Student: The target is a protein tyrosine phosphatase from Chloroflexota, possibly just one domain of it.

Target sequence: MKRTVLFVCTGNYYRSRYAELLFNAMQVKGWQATSRGLALSSRNRGSIWPPVLERLQQCGFTTPDELPLPRTLCEADLAQATLVIALNEPEHRPLMQQRFPAWADRIAYWQVPDTDVLEPEPAFQRIEAGIAALQKELSGS

Starting minibinder: SLYEELLKMNAEEVLKFVAEEAEKYKKKARKVKTKKEKDELNDEVYAYNSVMMKFLNDQISNSPGPLSKKYTAILEFHLAQVEEIFDIIDSQ

Predicted starting complex, target first:
């Protein structure tokens, strides 16, 4: 049975979708990733922000033919995941505290702001660095 | 506002509202003829979808497990209806 890494961002359209796809592309034995949004954006159309797919392709991975629509986070997602990572602590810790207070201090947080704070290129680089570190940790443990 | 009207509804009333609104938009979609009418309906549906997604996410975050699942199912139903509405518009 595969263990799950759950990536969480606000809209489930950009940061958490990239983290999920990149982790799964690494094919870490015994692990899989999924993602959810804490507050889905009414402005987003389709499954994913197109630059996310372009970045995945630039990294040498095939892009998925079909991606699910953004999905809201619920209690069951948190209870079932082995590891939960919210992409931007200043942004996501308050949301976790509000919606899932029993979880807010028990999940991991990264520091990957949205486009209002950090341009996509450096944000992609932070996610890539986080996934590489995670891959090493989970493969070697 | 639509959001405030939705707040007066329980989950069963929200589901009924989503179903009825979807049928109204499908009827409108079948009647649009000009580019202007199609563009205006697209914008209207986008605005409606935005309100519904906001409302449903708020209900999911504030509902206990079984009710949260119920609102999640309503969200999925709603998104399927929106896709059908856009399909009808595109087919005109």

Tutor: Every structure and outcome here is a prediction, with no measured affinity behind it.

Student: What happens with M53->W and E83->Q in the binder?

Tutor: This variant scores below the starting design, which remains the working design. M53, on binder helix 3, originally rests against target L40, while E83, on helix 4, has no steady partner. The variant cannot be placed reliably on the target. Tryptophan may be too bulky beside that loop, but either substitution could be responsible.

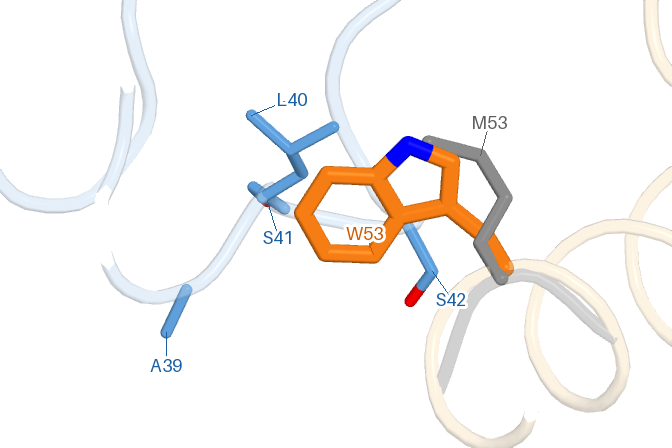
M53->W laid onto the earlier pose near target L40, S41 and S42, with the old side chain gray, the new one orange and target residues blue. Only one of the repeated predictions is pictured each time, with dashes for its possible hydrogen bonds; the discussion ignores those that don't recur across predictions.

Student: And S61->Y with E83->I?

Tutor: The pair scores below the working design and is dropped. S61, on helix 3, only grazes target R99. Tyrosine adds a large ring there, and isoleucine removes the charge at binder position 83. With no dependable model of the complex, the cause stays open.

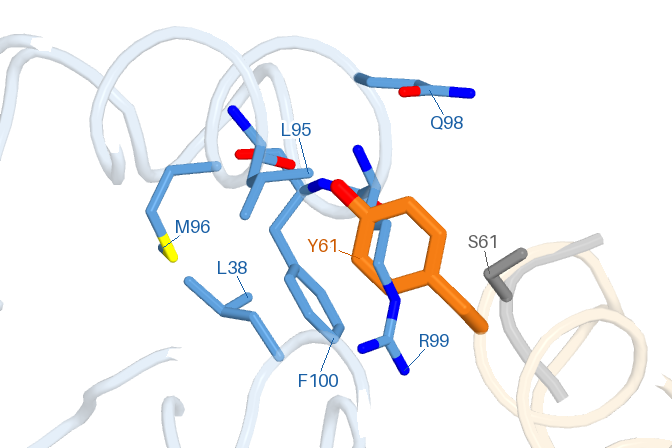
S61->Y laid onto the earlier pose near target Q98, R99 and F100.

Student: What about N49->G, S61->V and E83->N?

Tutor: That variant scores far above the start and becomes the working design. The binder shifts, and all three positions engage. On helix 3, where N49 had no steady contact, G49 hydrogen-bonds through its backbone to target S42. V61 lies against target Q98 and R99, whose long side chains offer carbon surface to a small hydrophobic group. N83 hydrogen-bonds to the backbone of target G46.

Binder L75 also reaches target L40, although binder Y46 loses some contacts with target R43 and R45. No single substitution can take the credit.

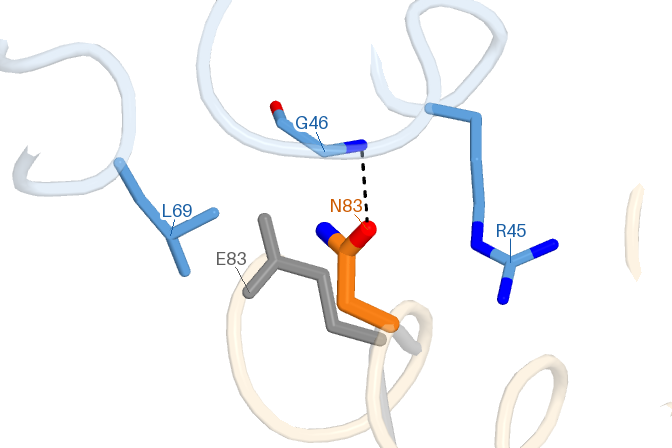
E83->N near target R45, G46 and L69, with the old binder laid onto the new pose.

Student: Next is V61->W, T72->L and N83->Y.

Tutor: It scores far below the working design, so none is kept. Large aromatics replace the valine against target Q98 and R99 and the asparagine bonded to target G46. Binder T72, on helix 4, loses the threonine that touches the target's own T72. Crowding is plausible, but the variant's placement is too uncertain to show it.

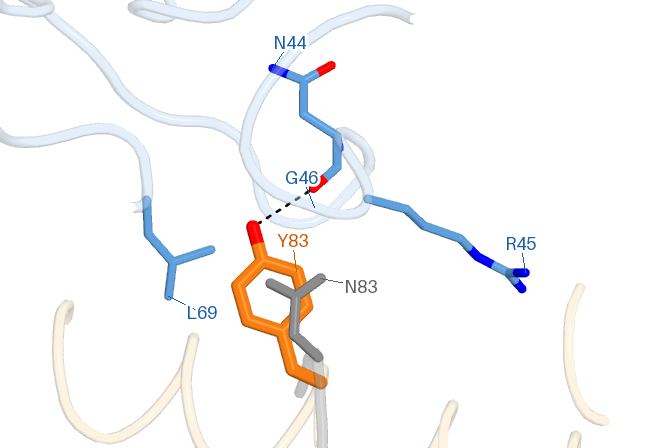
N83->Y near target N44, R45, G46 and L69.

Student: How do I60->A, L75->H and L79->N fare?

Tutor: They also land far below, and are discarded. I60, on helix 3, is only at the fringe of target T72 and R99. On helix 4, however, L75 covers target L40, and L79 meets target S42 and P70. No reliable arrangement emerges for the variant. Making both leucines polar probably removes useful hydrophobic contact, though the alanine may contribute.

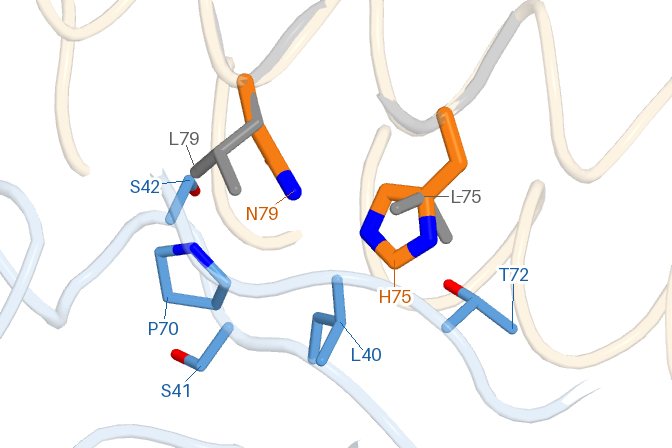
L79->N and L75->H laid onto the earlier pose near target L40, S42, P70 and T72.

Student: What comes of G49->T with M53->D?

Tutor: This scores far above the working design and replaces it. M53 lay across target L40, S41 and S42. D53 gives up L40 but hydrogen-bonds to both serines, including the backbone of S42. A short carboxylate is well suited to accepting bonds from hydroxyls and backbone NH groups.

H78 and V82, on binder helix 4, now meet target S42 too. T49 loses glycine's backbone bond and only skims the loop. The contacts point to the aspartate, but this variant doesn't isolate it.

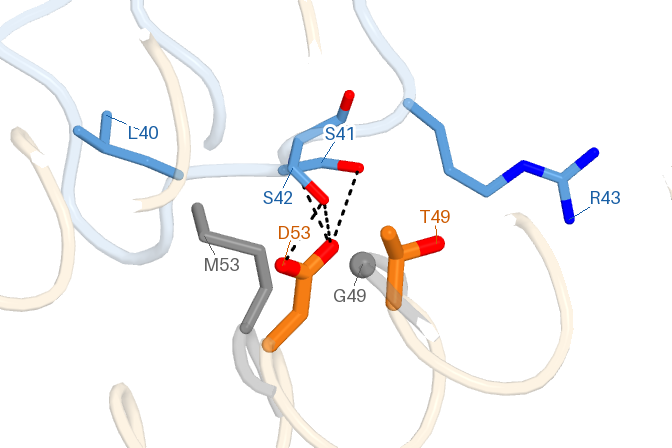
M53->D and G49->T beside target L40, S41, S42 and R43.

Student: Then D53->S, E76->R and F86->W?

Tutor: The variant falls far below the working design and is set aside, with no trustworthy pose. It removes the carboxylate bonded to the target serines. On helix 4, it also changes E76, which bonds to the backbone of target T72, and F86, which leans on target R45. An added arginine could be repelled by this arginine-rich surface, but the three effects can't be separated.

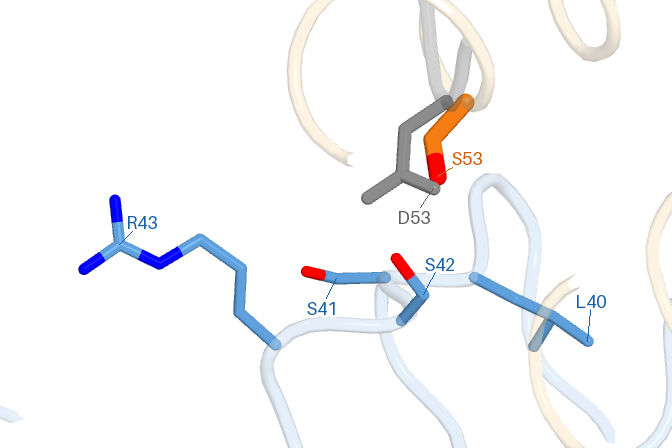
D53->S laid onto the earlier pose near target L40, S41, S42 and R43.

Student: What does S50->D do alone?

Tutor: It scores above the working design and is carried forward. S50, on helix 3, hardly reaches target R43, whereas D50 forms a salt bridge with it. Binder T49 gains a hydrogen bond to target S42, while binder D53 loses its bond to target S41. Pairing the arginine's positive charge likely outweighs that loss.

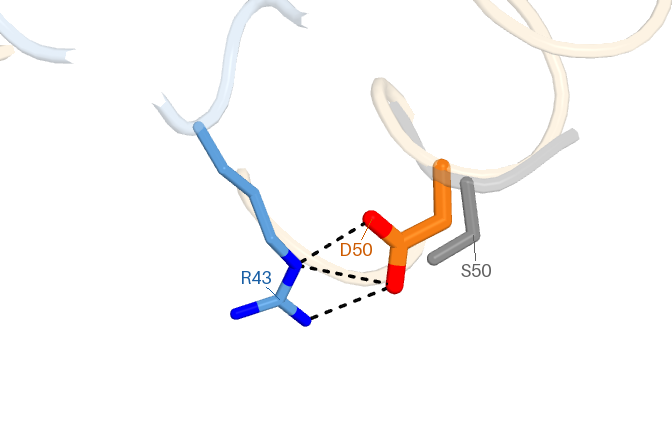
S50->D beside target R43.

Student: And D53->Q alone?

Tutor: That scores far below, so D53 stays. Glutamine still hydrogen-bonds to target S42 and even bonds to S41. But binder H78 loses its bond to S42, and binder L79 leaves target L69 and P70. The inference is that aspartate's short reach, its charge or both matter here, and that hydrogen bonding alone is not enough.

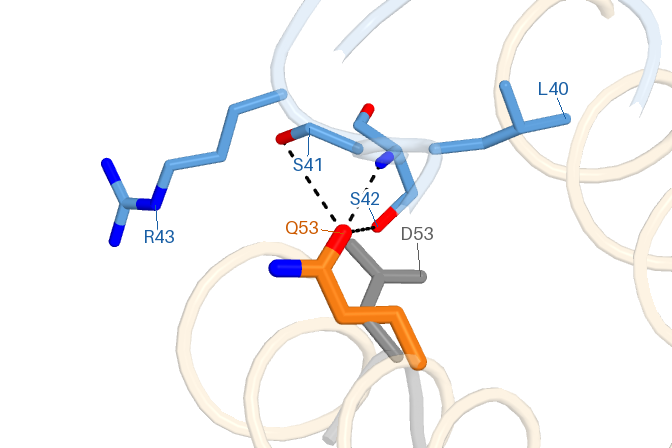
D53->Q beside target L40, S41, S42 and R43.

Student: How about Y46->E?

Tutor: It scores about level with the working design, which keeps Y46. This helix 3 tyrosine lies along target R43, and glutamate keeps that contact while adding a salt bridge. Meanwhile, D87 on binder helix 4 loses its bridge to target R45, and binder T49 and H78 lose their bonds to target S42. The gains and losses may simply cancel.

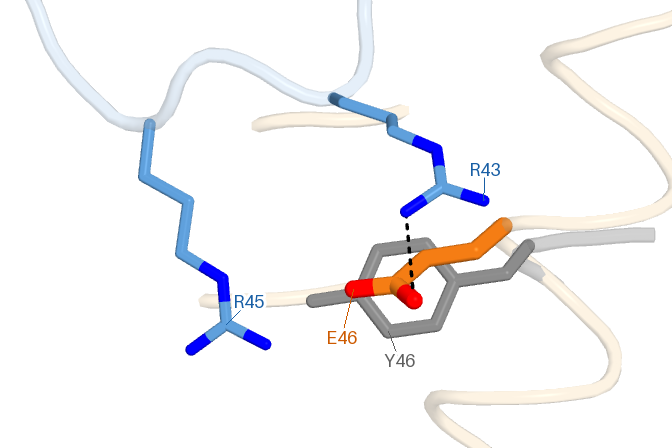
Y46->E near target R43 and R45.

Student: What about N62->G, E76->F and V82->S?

Tutor: Together they score below the working design and aren't adopted. N62, on helix 3, loses a faint contact with target Q98. F76 trades the hydrogen bond to the backbone of target T72 for contact with target L69, and S82 hardly reaches target S42, which valine touched. Those losses could matter, as could glycine's tendency to loosen a helix.

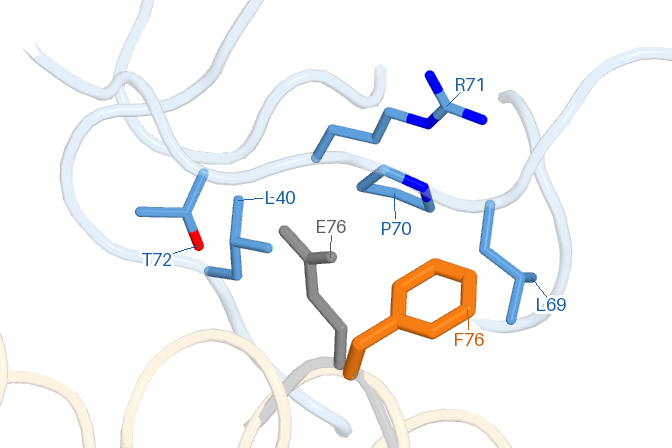
E76->F near target L69, P70, R71 and T72.

Student: Next, N83->D and D90->E.

Tutor: The result is below the working design, so both are left out. D83 keeps the bond to target G46 and adds a salt bridge to target R45. Position 90, on binder helix 4, bridges to R45 with either acid. Elsewhere, binder H78 loses its bond to target S42, and binder L79 moves from target L69 and P70 toward the serines. The contacts don't clearly explain the drop, though R45 may already have enough acidic partners.

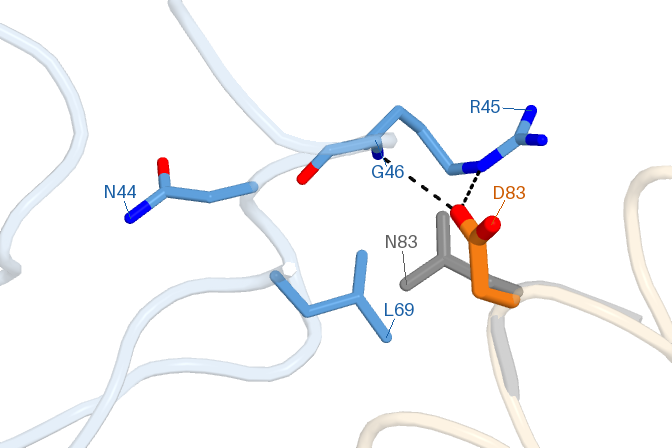
N83->D near target N44, R45, G46 and L69.

Student: And D53->M with V61->S?

Tutor: Restoring these two starting residues scores far below the working design, which stands. M53 touches target L40 and S42 but makes none of aspartate's hydrogen bonds. S61 only brushes target Q98 and R99, where valine sat against them. Binder T49, E76 and H78 lose hydrogen bonds as well. Both reversions plausibly cost something, in unknown proportions.

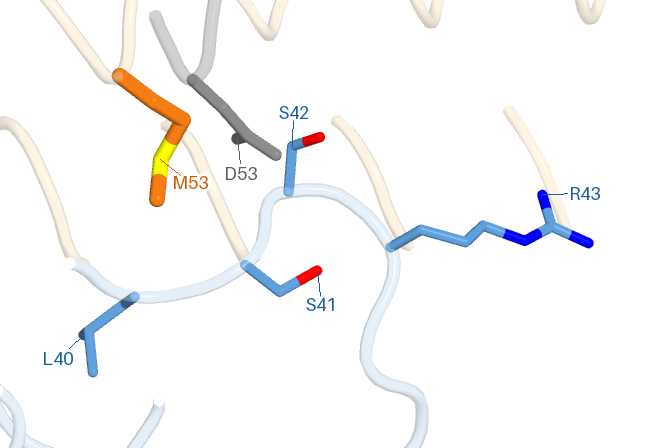
D53->M beside target L40, S41, S42 and R43.

Student: What happens with D90->Y?

Tutor: The variant scores about the same as the working design, and D90 is retained. Tyrosine scarcely touches target R45, and the salt bridges from binder positions 87 and 90 both disappear. That suggests these bridges add little, perhaps because water competes well for charges at the edge of an interface.

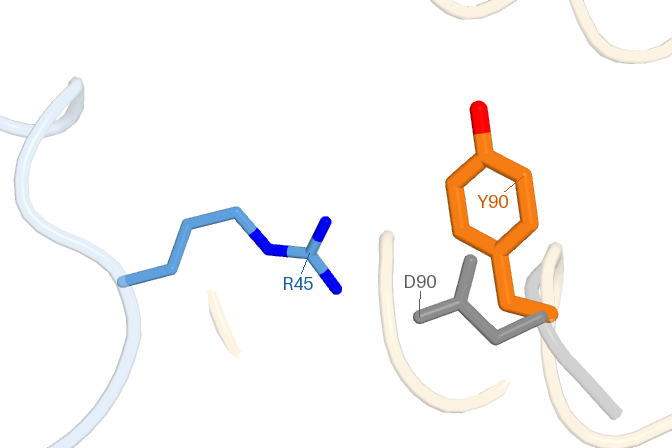
D90->Y beside target R45.

Student: And T49->G?

Tutor: It scores above the working design and takes its place. Threonine touched and hydrogen-bonded to target S42, while glycine makes only slight contact. Binder H78 swaps its hydrogen bond for close contact with S42, and binder L79 settles on target S41 and S42, leaving L69 and P70.

Removing the side chain may give the loop room, though the contacts alone don't establish that. The result also suggests that D53 drove the earlier gain when it arrived with T49.

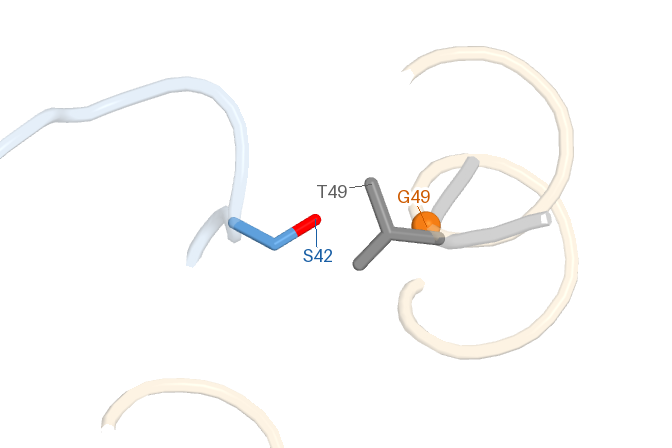
T49->G beside target S42.

Student: How do N57->Q and E76->L do?

Tutor: They score below the working design and are not kept. N57, on helix 3, touches target A39 and bonds to the backbone of target L40. Q57 does both and adds a bond to target T72. L76, however, trades contact with target R71 and the backbone bond to T72 for contact with target L69. Binder V61 also comes away from target Q98 and R99. Either the longer amide or the lost glutamate could unsettle the fit.

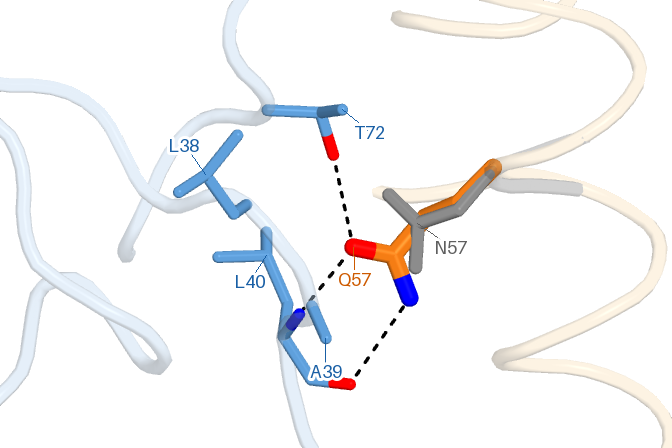
N57->Q near target L38, A39, L40 and T72, with the old binder laid onto the new pose.

Student: What about Y46->D, L75->F and D90->W?

Tutor: This set comes in below the working design, which is unchanged. D46 forms salt bridges with target R43 and R45, and F75 touches target L40 as leucine did. W90 has no steady contact, and binder D87 loses its bridge to R45. Since other substitutions at binder positions 46 and 90 made little difference, the bulkier F75 is a suspect, but an unconfirmed one.

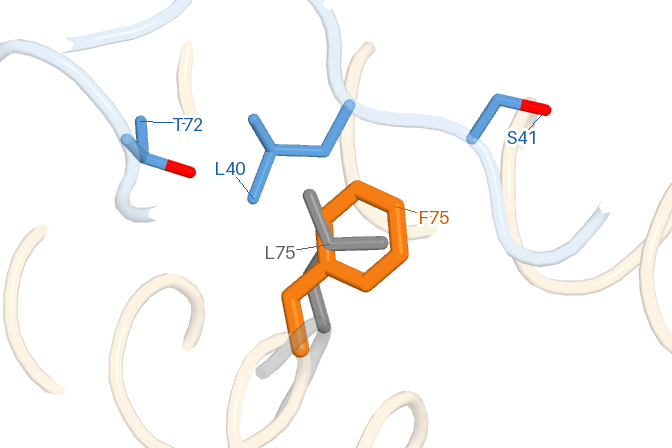
L75->F near target L40, S41 and T72.

Student: And I60->E with N83->L?

Tutor: The pair scores below the working design and is dropped. E60 turns a glancing contact with target R99 into a salt bridge. L83 lies against target R45 and G46 but cannot make asparagine's hydrogen bond to the G46 backbone, and binder D87 again loses its bridge. The missing hydrogen bond may cost more than the new charge pair supplies.

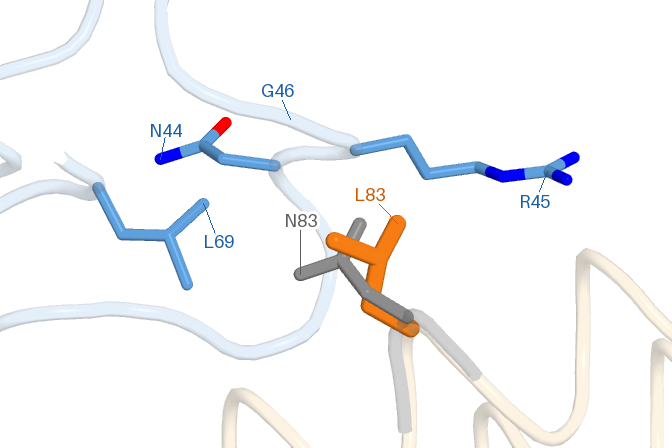
N83->L near target N44, R45, G46 and L69.

Student: Which design is best overall, and what does this target want?

Tutor: The best is the working design, with N49->G, S50->D, M53->D, S61->V and E83->N. It scores far above the start, and its interface is predicted with confidence.

Final sequence: SLYEELLKMNAEEVLKFVAEEAEKYKKKARKVKTKKEKDELNDEVYAYGDVMDKFLNDQIVNSPGPLSKKYTAILEFHLAQVNEIFDIIDSQ

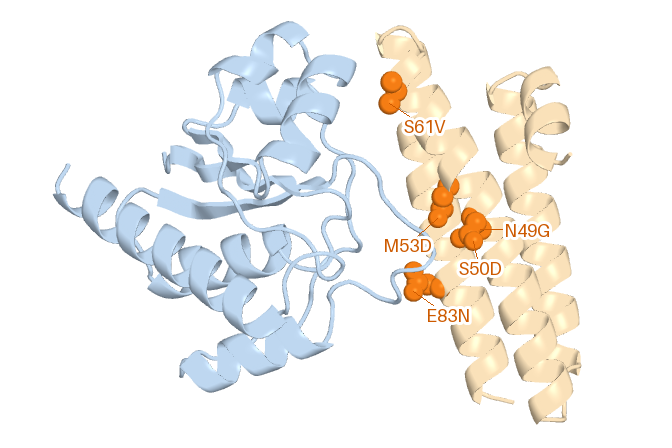
The final complex, with the target pale blue, the binder pale orange and side chains that differ from the start as orange spheres.

Tutor: The predictions favor binder helices 3 and 4 fitted around the target loop from A39 to G46. Single substitutions give the clearest support: aspartate at binder position 53 for target S42, aspartate at 50 for target R43, and glycine over threonine at 49.

Grouped substitutions suggest, less firmly, keeping the binder's compact V61 against target Q98 and R99, and its L75 and L79 against target L40 and the neighboring serines. They also favor the binder's short amides N57 and N83 for the backbones of target L40 and G46, and its E76 for the backbone of target T72. Binder positions 46 and 90 look more tolerant.

The predictions argue against a longer or uncharged residue at binder position 53 and, more tentatively, against bulky aromatics at 61 and 83 or polar replacements for the two leucines. Extra salt bridges are no guarantee of a gain, especially when contacts with the central loop are lost along the way.